Q: What surface of the target does the binder cover?

A: Mainly one face of a helix and the loop leading into it, on a tail fiber assembly protein from Morganellaceae. The binder is a 94-residue minibinder. Every structure and binding effect described here is computed, not measured.

Q: These are the starting sequences.

Target: MKYFKNNLHEVFAYESDGSQDAFIEDNLIEITEKEALKITNPQLSKTQLIGIADSQKAHFLIEASDKMAPYQDAVDLGIATDKELAQLNAWKQYRVDLNRIDIATAPDIAWPEKPE

Binder: SSAYTRLFERLQALGQAFLSGDEQQVRYFLQRLIFEPPPPALREEFEESRRQVRDPRARRYFRQLARIFDDPGISERDRLAAVAAIAADLEADQ

Modelled complex:
């Protein structure tokens, strides 16, 4: 297929073999398949991708804090088991890693793995 | 993976293949609402996009989204259920 657009950003597709060339209006601008796909399936802006990532990061931080709270209480009371202390430290490391994520690199973000 | 992650990935896959520009905006708001209740800034983004939407089918989705944005007391569970329902309609209409 070969692709064309008009001034209204409408996309037209024709056979590549020349069989339809007589139907191609002179005012159309030939575009690549990549450009045609971009017009017909437009992507989110960089700012919107960062907004999604910001929402994800905020959620993960709240989740981590909620998971840590009972373990932190056990430590503060001096009754934490070794397993509870290990869980607390794992969630603390996860929060440290989250806070270091640069959301400006969205959508190419490597999210840290959640503790079990 | 978690219910949040699965819903996010469904919407991401849908957006890579078959959405109009107005439907991509619907997907954006759905994905933002998975992870947080709507902050004032997101509400302002939504109202601006709502004023600009042209696709009649996307206008229906924007009306459904408006119910979430207009309910400041919505629970997390009810928000996620509403997001999932709109996502399912968006998928089915493709």
């Amino acid at each position: 297929m070969k692709y064309f657009k008009n001034n209204l950003h409408e996309v037209f597709a024709y056979e590549s073999d020349g069989s339809q060339d007589a139907f191609i209006e002179d005012n159309l601008i030939e575009i690549t398949e990549k450009e045609a796909l971009k017009i017909t399936n437009p992507q989110l802006s960089k700012t919107q991708l960062i907004g999604i990532a910001d929402s994800q990061k905020a959620h993960f931080l709240i989740e981590a804090s909620d998971k840590m709270a009972p373990y932190q209480d056990a430590v503060d009371l001096g009754i934490a088991t070794d397993k509870e202390l290990a869980q607390l430290n794992a969630w603390k490391q996860y929060r440290v890693d989250l806070n270091r994520i640069d959301i400006a690199t969205a959508p190419d973000i490597a999210w840290p793995e959640k503790p079990e | 993976s978690s219910a949040y992650t699965r819903l996010f990935e469904r919407l991401q896959a849908l957006g890579q293949a078959f959405l109009s520009g107005d439907e991509q905006q619907v997907r954006y708001f759905l994905q933002r609402l998975i992870f947080e209740p709507p902050p004032p800034a997101l509400r302002e983004e939504f109202e601006e996009s709502r004023r600009q939407v042209r696709d009649p089918r996307a206008r229906r989705y924007f009306r459904q989204l408006a119910r979430i944005f207009d309910d400041p007391g919505i629970s997390e569970r009810d928000r996620l259920a509403a997001v999932a329902a709109i996502a399912a309609d968006l998928e089915a209409d493709q």

Is Leu19Phe + Tyr28Phe likely to make the binder stickier?

A: No, likely far less sticky, and the variant cannot be placed reliably on the target. The binder's loop residue Leu19 only grazes target Asn41, while Tyr28, in its second helix, rests against target Leu44, Gln48 and Ile52. Either the added bulk at 19 or the lost hydroxyl at 28 could be responsible.

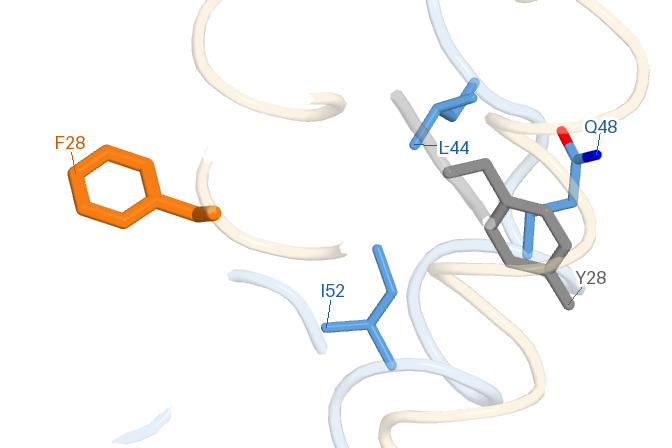
Tyr28Phe on the earlier pose near target Leu44, Gln48 and Ile52, with the old side chain gray, the new one orange and target residues blue. In every panel, a dashed line is a polar contact in that particular model; the discussion ignores those that don't recur across predictions.

Q: Would Gln25Leu + Glu36His help or hurt?

A: Hurt badly, by prediction, leaving no dependable pose. The binder's Gln25 hydrogen-bonds to target Gln48, and Glu36, just past the second helix, to target Ser55. Leucine cannot make such a bond and histidine has a different reach, though their effects cannot be separated.

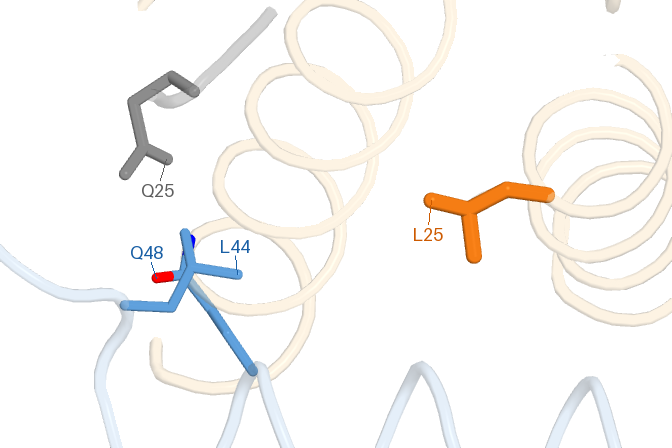
Gln25Leu on the earlier pose, near target Leu44 and Gln48.

Q: Where does Phe8Tyr + Phe35Trp land relative to the best design so far?

A: Far below it in predicted binding, with its placement uncertain. Phe8, in the binder's first helix, lies against target Ile52 and Gln56, and Phe35, in the second, against Ser55, Gln56 and His59. Both rings grow beside Gln56, so crowding is one possibility.

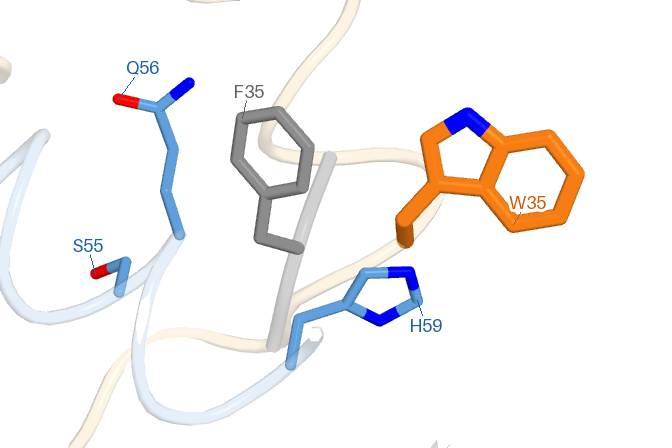
Phe35Trp on the earlier pose, near target Ser55, Gln56 and His59.

Q: Is the Phe35Ile + Glu36Arg version a better binder?

A: No, it is predicted to be much poorer, with no trustworthy pose. Isoleucine removes the flat ring that meets target Ser55, Gln56 and His59, and arginine puts a long, positive side chain where an acid bonds to Ser55. Either could unsettle this patch.

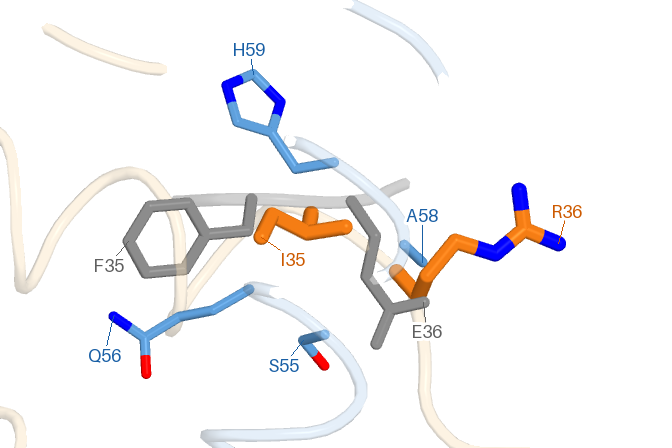
Phe35Ile + Glu36Arg on the earlier pose, near target Ser55, Gln56, Ala58 and His59.

Q: Should Phe8Met + Arg27Met make it stickier?

A: No, likely much less sticky, and no clear binding arrangement emerges. A flexible chain replaces the ring against target Ile52 and Gln56, while position 27, in the second helix beside target Leu44, loses its charge. Keeping greasy side chains at these contacts appears not to be enough.

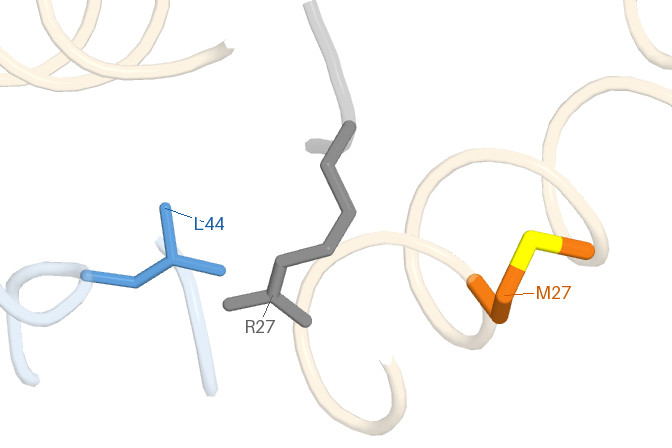
Arg27Met on the earlier pose, near target Leu44.

Q: Does Gln16His + Gln24Arg help or hurt the interaction?

A: It is expected to hurt. Position 16, in the binder's first helix, has no lasting target contact before or after. Gln24, in the second, brushes target Asn41, Pro42 and Leu44, whereas Arg24 leans on Gln43 and the binder shifts. The longer side chain may fit this loop less well.

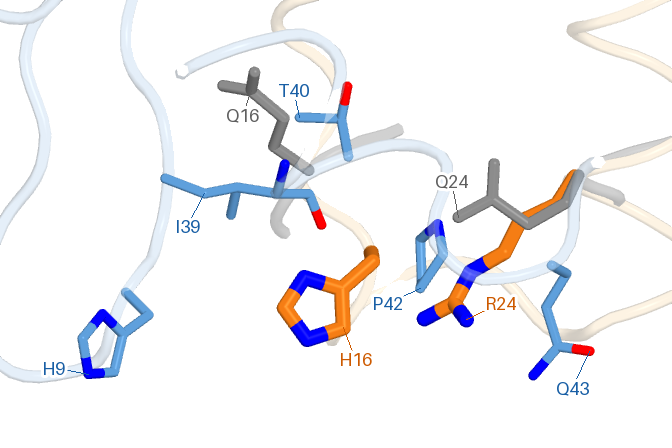
Gln24Arg + Gln16His, with the old binder laid onto the new pose, near target His9, Ile39, Thr40, Pro42 and Gln43.

Q: Where does Phe35Trp + Glu36Gln land?

A: Above the best design so far in predicted binding, so both edits carry forward. Trp35 keeps the contacts with target Ser55, Gln56 and His59, reaches Phe60, and adds a hydrogen bond from its backbone to His59. Gln36 retains the Ser55 bond without the charge, though the binder's Phe8 loses touch with target Gln56.

The broader ring plausibly covers more of the helix, but neither edit is tested alone. Tryptophan can evidently fit, so its earlier setback may reflect Phe8Tyr or a need for Gln36.

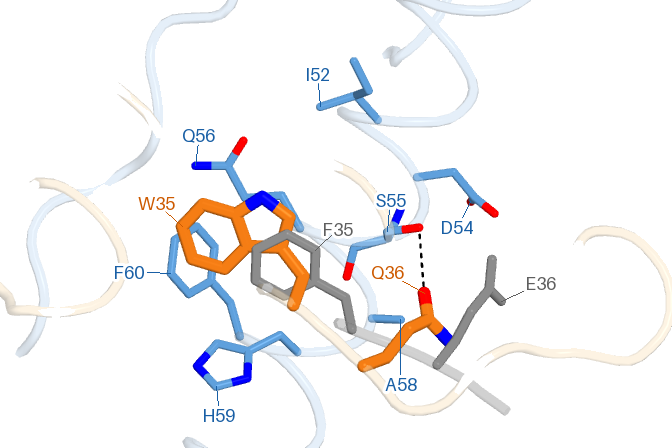
Phe35Trp + Glu36Gln near target Ile52, Ser55, Gln56, His59 and Phe60.

Q: Does Tyr28Pro + Glu76Asp give a better binder?

A: No, a far poorer one is predicted, with no reliable pose. Proline removes the ring spanning target Leu44, Gln48 and Ile52 and tends to break helices. That seems a likelier cause than shortening Glu76, which sits in the binder's fifth helix and only skims target His59.

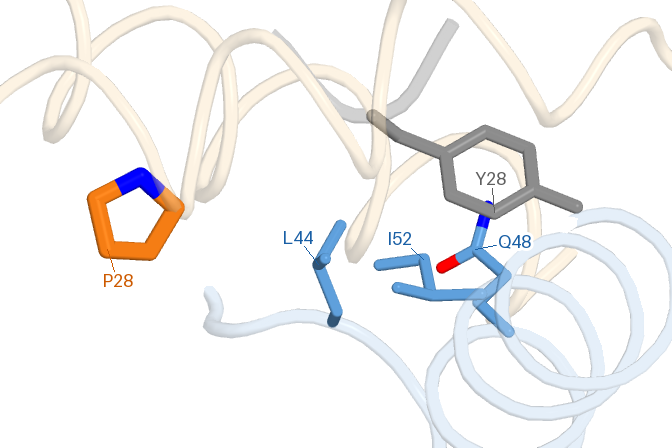
Tyr28Pro on the earlier pose, near target Leu44, Gln48 and Ile52.

Q: Is Gln16Phe + Gln31Gly likely to add stickiness?

A: No, the variant is likely far less sticky, and its position is unresolved. Gln16 has no steady partner, but Gln31, in the second helix, sits against target Ile52. Glycine removes that side chain and may loosen the helix, although the new ring at 16 could also contribute.

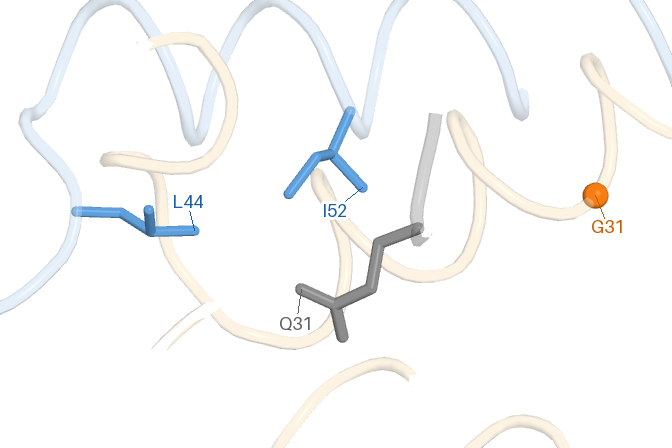
Gln31Gly on the earlier pose, near target Leu44 and Ile52.

Q: Would Tyr4Arg + Pro39Thr help or hurt?

A: Help, according to the prediction, and this becomes the best design so far. Arg4, in the first helix, lies against target His59 just as tyrosine does. Loop position 39 has no stable target contact either way, and Trp35 loses its backbone bond to His59. These contacts do not explain the gain.

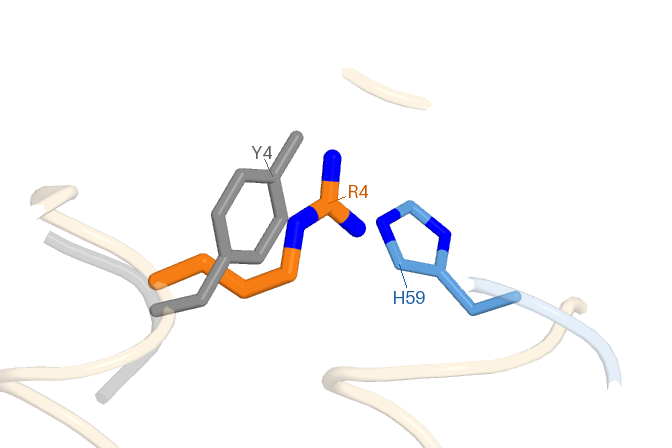
Tyr4Arg beside target His59.

Q: Where does Thr5Asp + Gln31Leu fall?

A: Above the best design so far in modelled binding, and both edits are kept. Leu31 takes over the contact with target Ile52, while the binder's Arg27 eases away from target Leu44. Leucine is a natural hydrophobic partner for isoleucine, which may explain the gain. Position 5 makes no steady contact before or after, but an aspartate near the start of a helix could stabilize it.

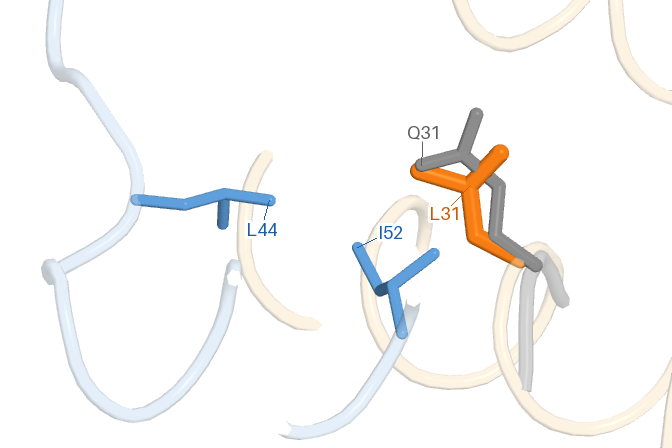
Gln31Leu near target Leu44 and Ile52.

Q: Is the Gln16Gly + Arg50Gln version a better binder?

A: No, they are predicted to be on par, so neither edit is kept. Neither position 16 nor position 50, in the binder's third helix, holds a target contact before or after, which probably explains why little changes.

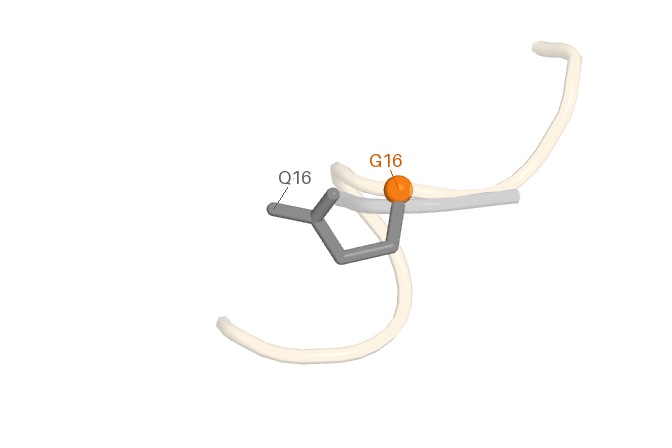
Gln16Gly, with no target residue close enough to draw.

Q: Is Gln16Gly + Asp71Asn likely to be stickier?

A: No, likely unchanged, and it is not adopted. Position 71 lies in a binder loop, and like 16 it has no regular target partner in either form. Its negative charge seems dispensable.

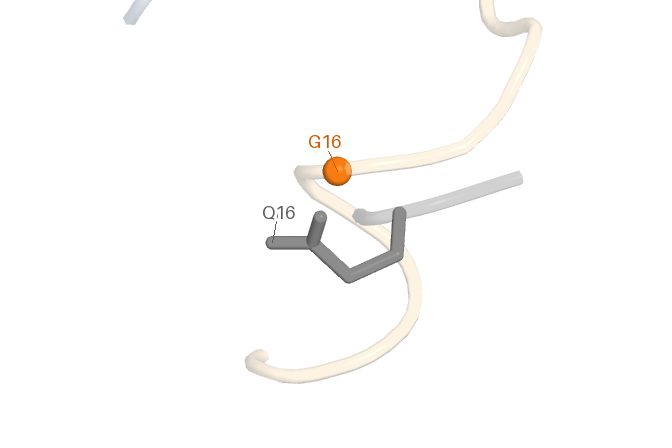
Gln16Gly, without any target residue near enough to show.

Q: Would Gln16Gly + Ala66Gly help or hurt?

A: Neither, really, in the prediction, so the best design so far stands. Gly16 now grazes target Asn41, while position 66, in the fourth helix, still has no settled contact. Glycine seems tolerated at these sites, where the side chains it replaces do no evident work against the target.

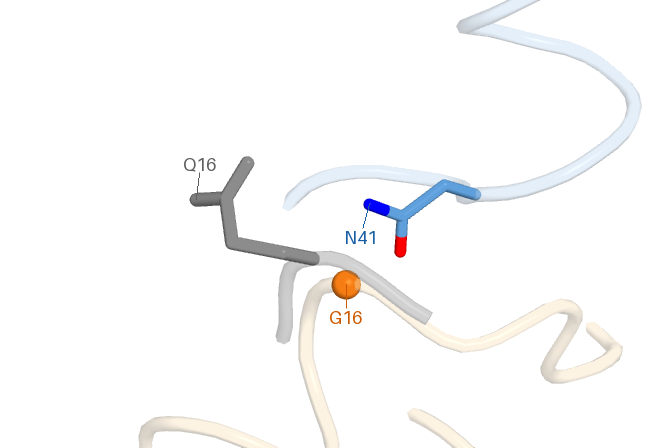
Gln16Gly near target Asn41.

Q: Where does Arg4Leu + Arg27Met land?

A: Below the best design so far in predicted binding. The shorter Leu4 scarcely reaches target His59, and Met27 loses the faint contact arginine has with target Leu44. Both contacts thin out and two positive charges disappear, so the cause could lie at either site.

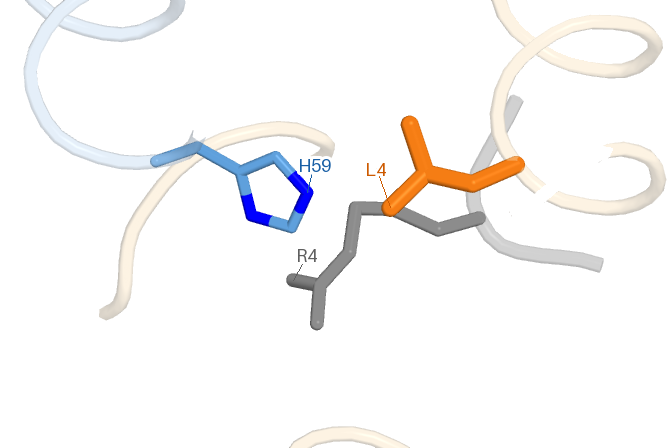
Arg4Leu beside target His59.

Q: Does Gln16Tyr + Gln25Phe make a better binder?

A: No, it is computed to be on par and is not kept. Tyr16 gains a hydrogen bond and close contact with target Gln43, but Phe25 only brushes Gln48, giving up the bond there. The binder's Gln24 also loses its bond to the backbone of target Pro42, and Tyr28 its contact with Leu44. Gains and losses may cancel, and the Gln48 bond appears not to be indispensable.

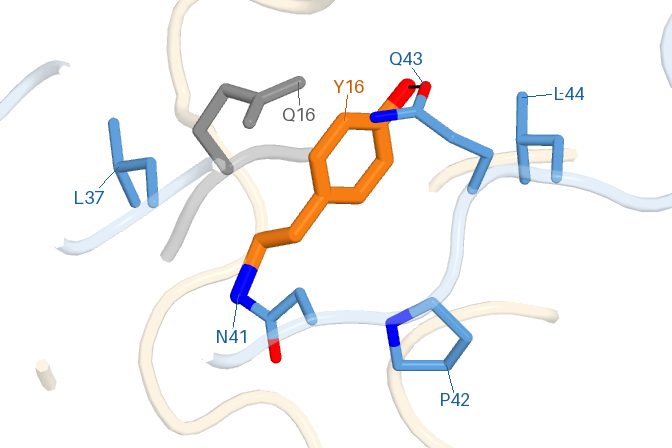
Gln16Tyr, with the old binder laid onto the new pose, near target Leu37, Asn41, Pro42, Gln43 and Leu44.

Q: Is Arg27Phe + Glu76Leu likely to make it stickier?

A: No, likely far less sticky. Phe27 makes firmer contact with target Leu44, but Leu76 drops the light touch on His59. The binder's Phe8 also comes away from target Ile52 and Gln56, the latter a contact it has regained in the best design so far. A gain at the edge may not repay a loss at the center.

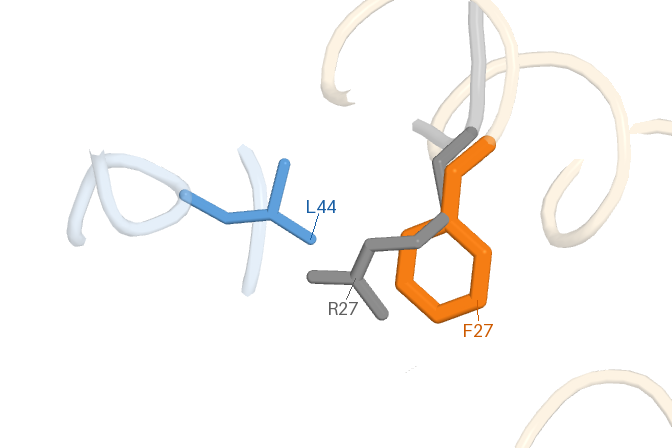
Arg27Phe beside target Leu44.

Q: Which design comes out best overall?

A: The one carrying Tyr4Arg + Thr5Asp + Gln31Leu + Phe35Trp + Glu36Gln + Pro39Thr. It is predicted to bind far better than the start, with a confidently modelled interface.

Final binder: SSARDRLFERLQALGQAFLSGDEQQVRYFLLRLIWQPPTPALREEFEESRRQVRDPRARRYFRQLARIFDDPGISERDRLAAVAAIAADLEADQ

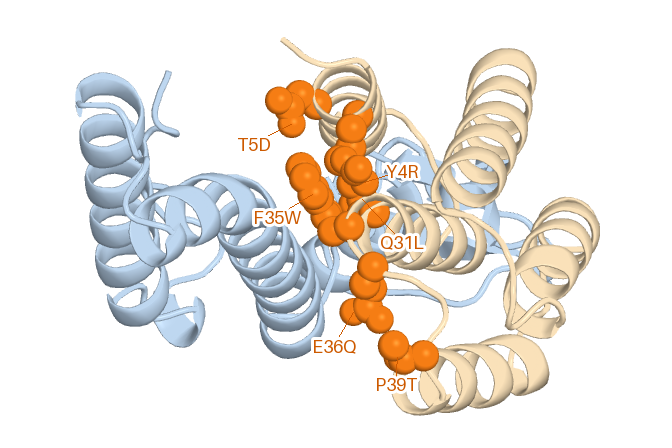
The final complex, with the target pale blue, the binder pale orange and side chains that differ from the start as orange spheres.

Q: What does this target want from a binder?

A: The predictions favor hydrophobic cover for target Ile52, supplied by the binder's Phe8, Tyr28 and Leu31, and a broad aromatic at 35 spanning target Ser55 through Phe60. Polar side chains flank these: the binder's Arg32 bonds to target Ser55 and the Gly51 backbone, Gln36 to Ser55, Gln25 to Gln48, and Gln24 to the Pro42 backbone. At the ends, the binder's Arg4 rests on target His59, and Phe18 on Thr40 and Asn41.

Because the edits come in pairs, the cautions are tentative. The predictions disfavor replacing Phe8 or Tyr28, putting proline or glycine at contact positions in the second helix, placing histidine or arginine at 36, and trading the arginines at 4 and 27 for hydrophobic residues. Binder positions 16, 50, 66 and 71 accept some changes, but with no predicted gain.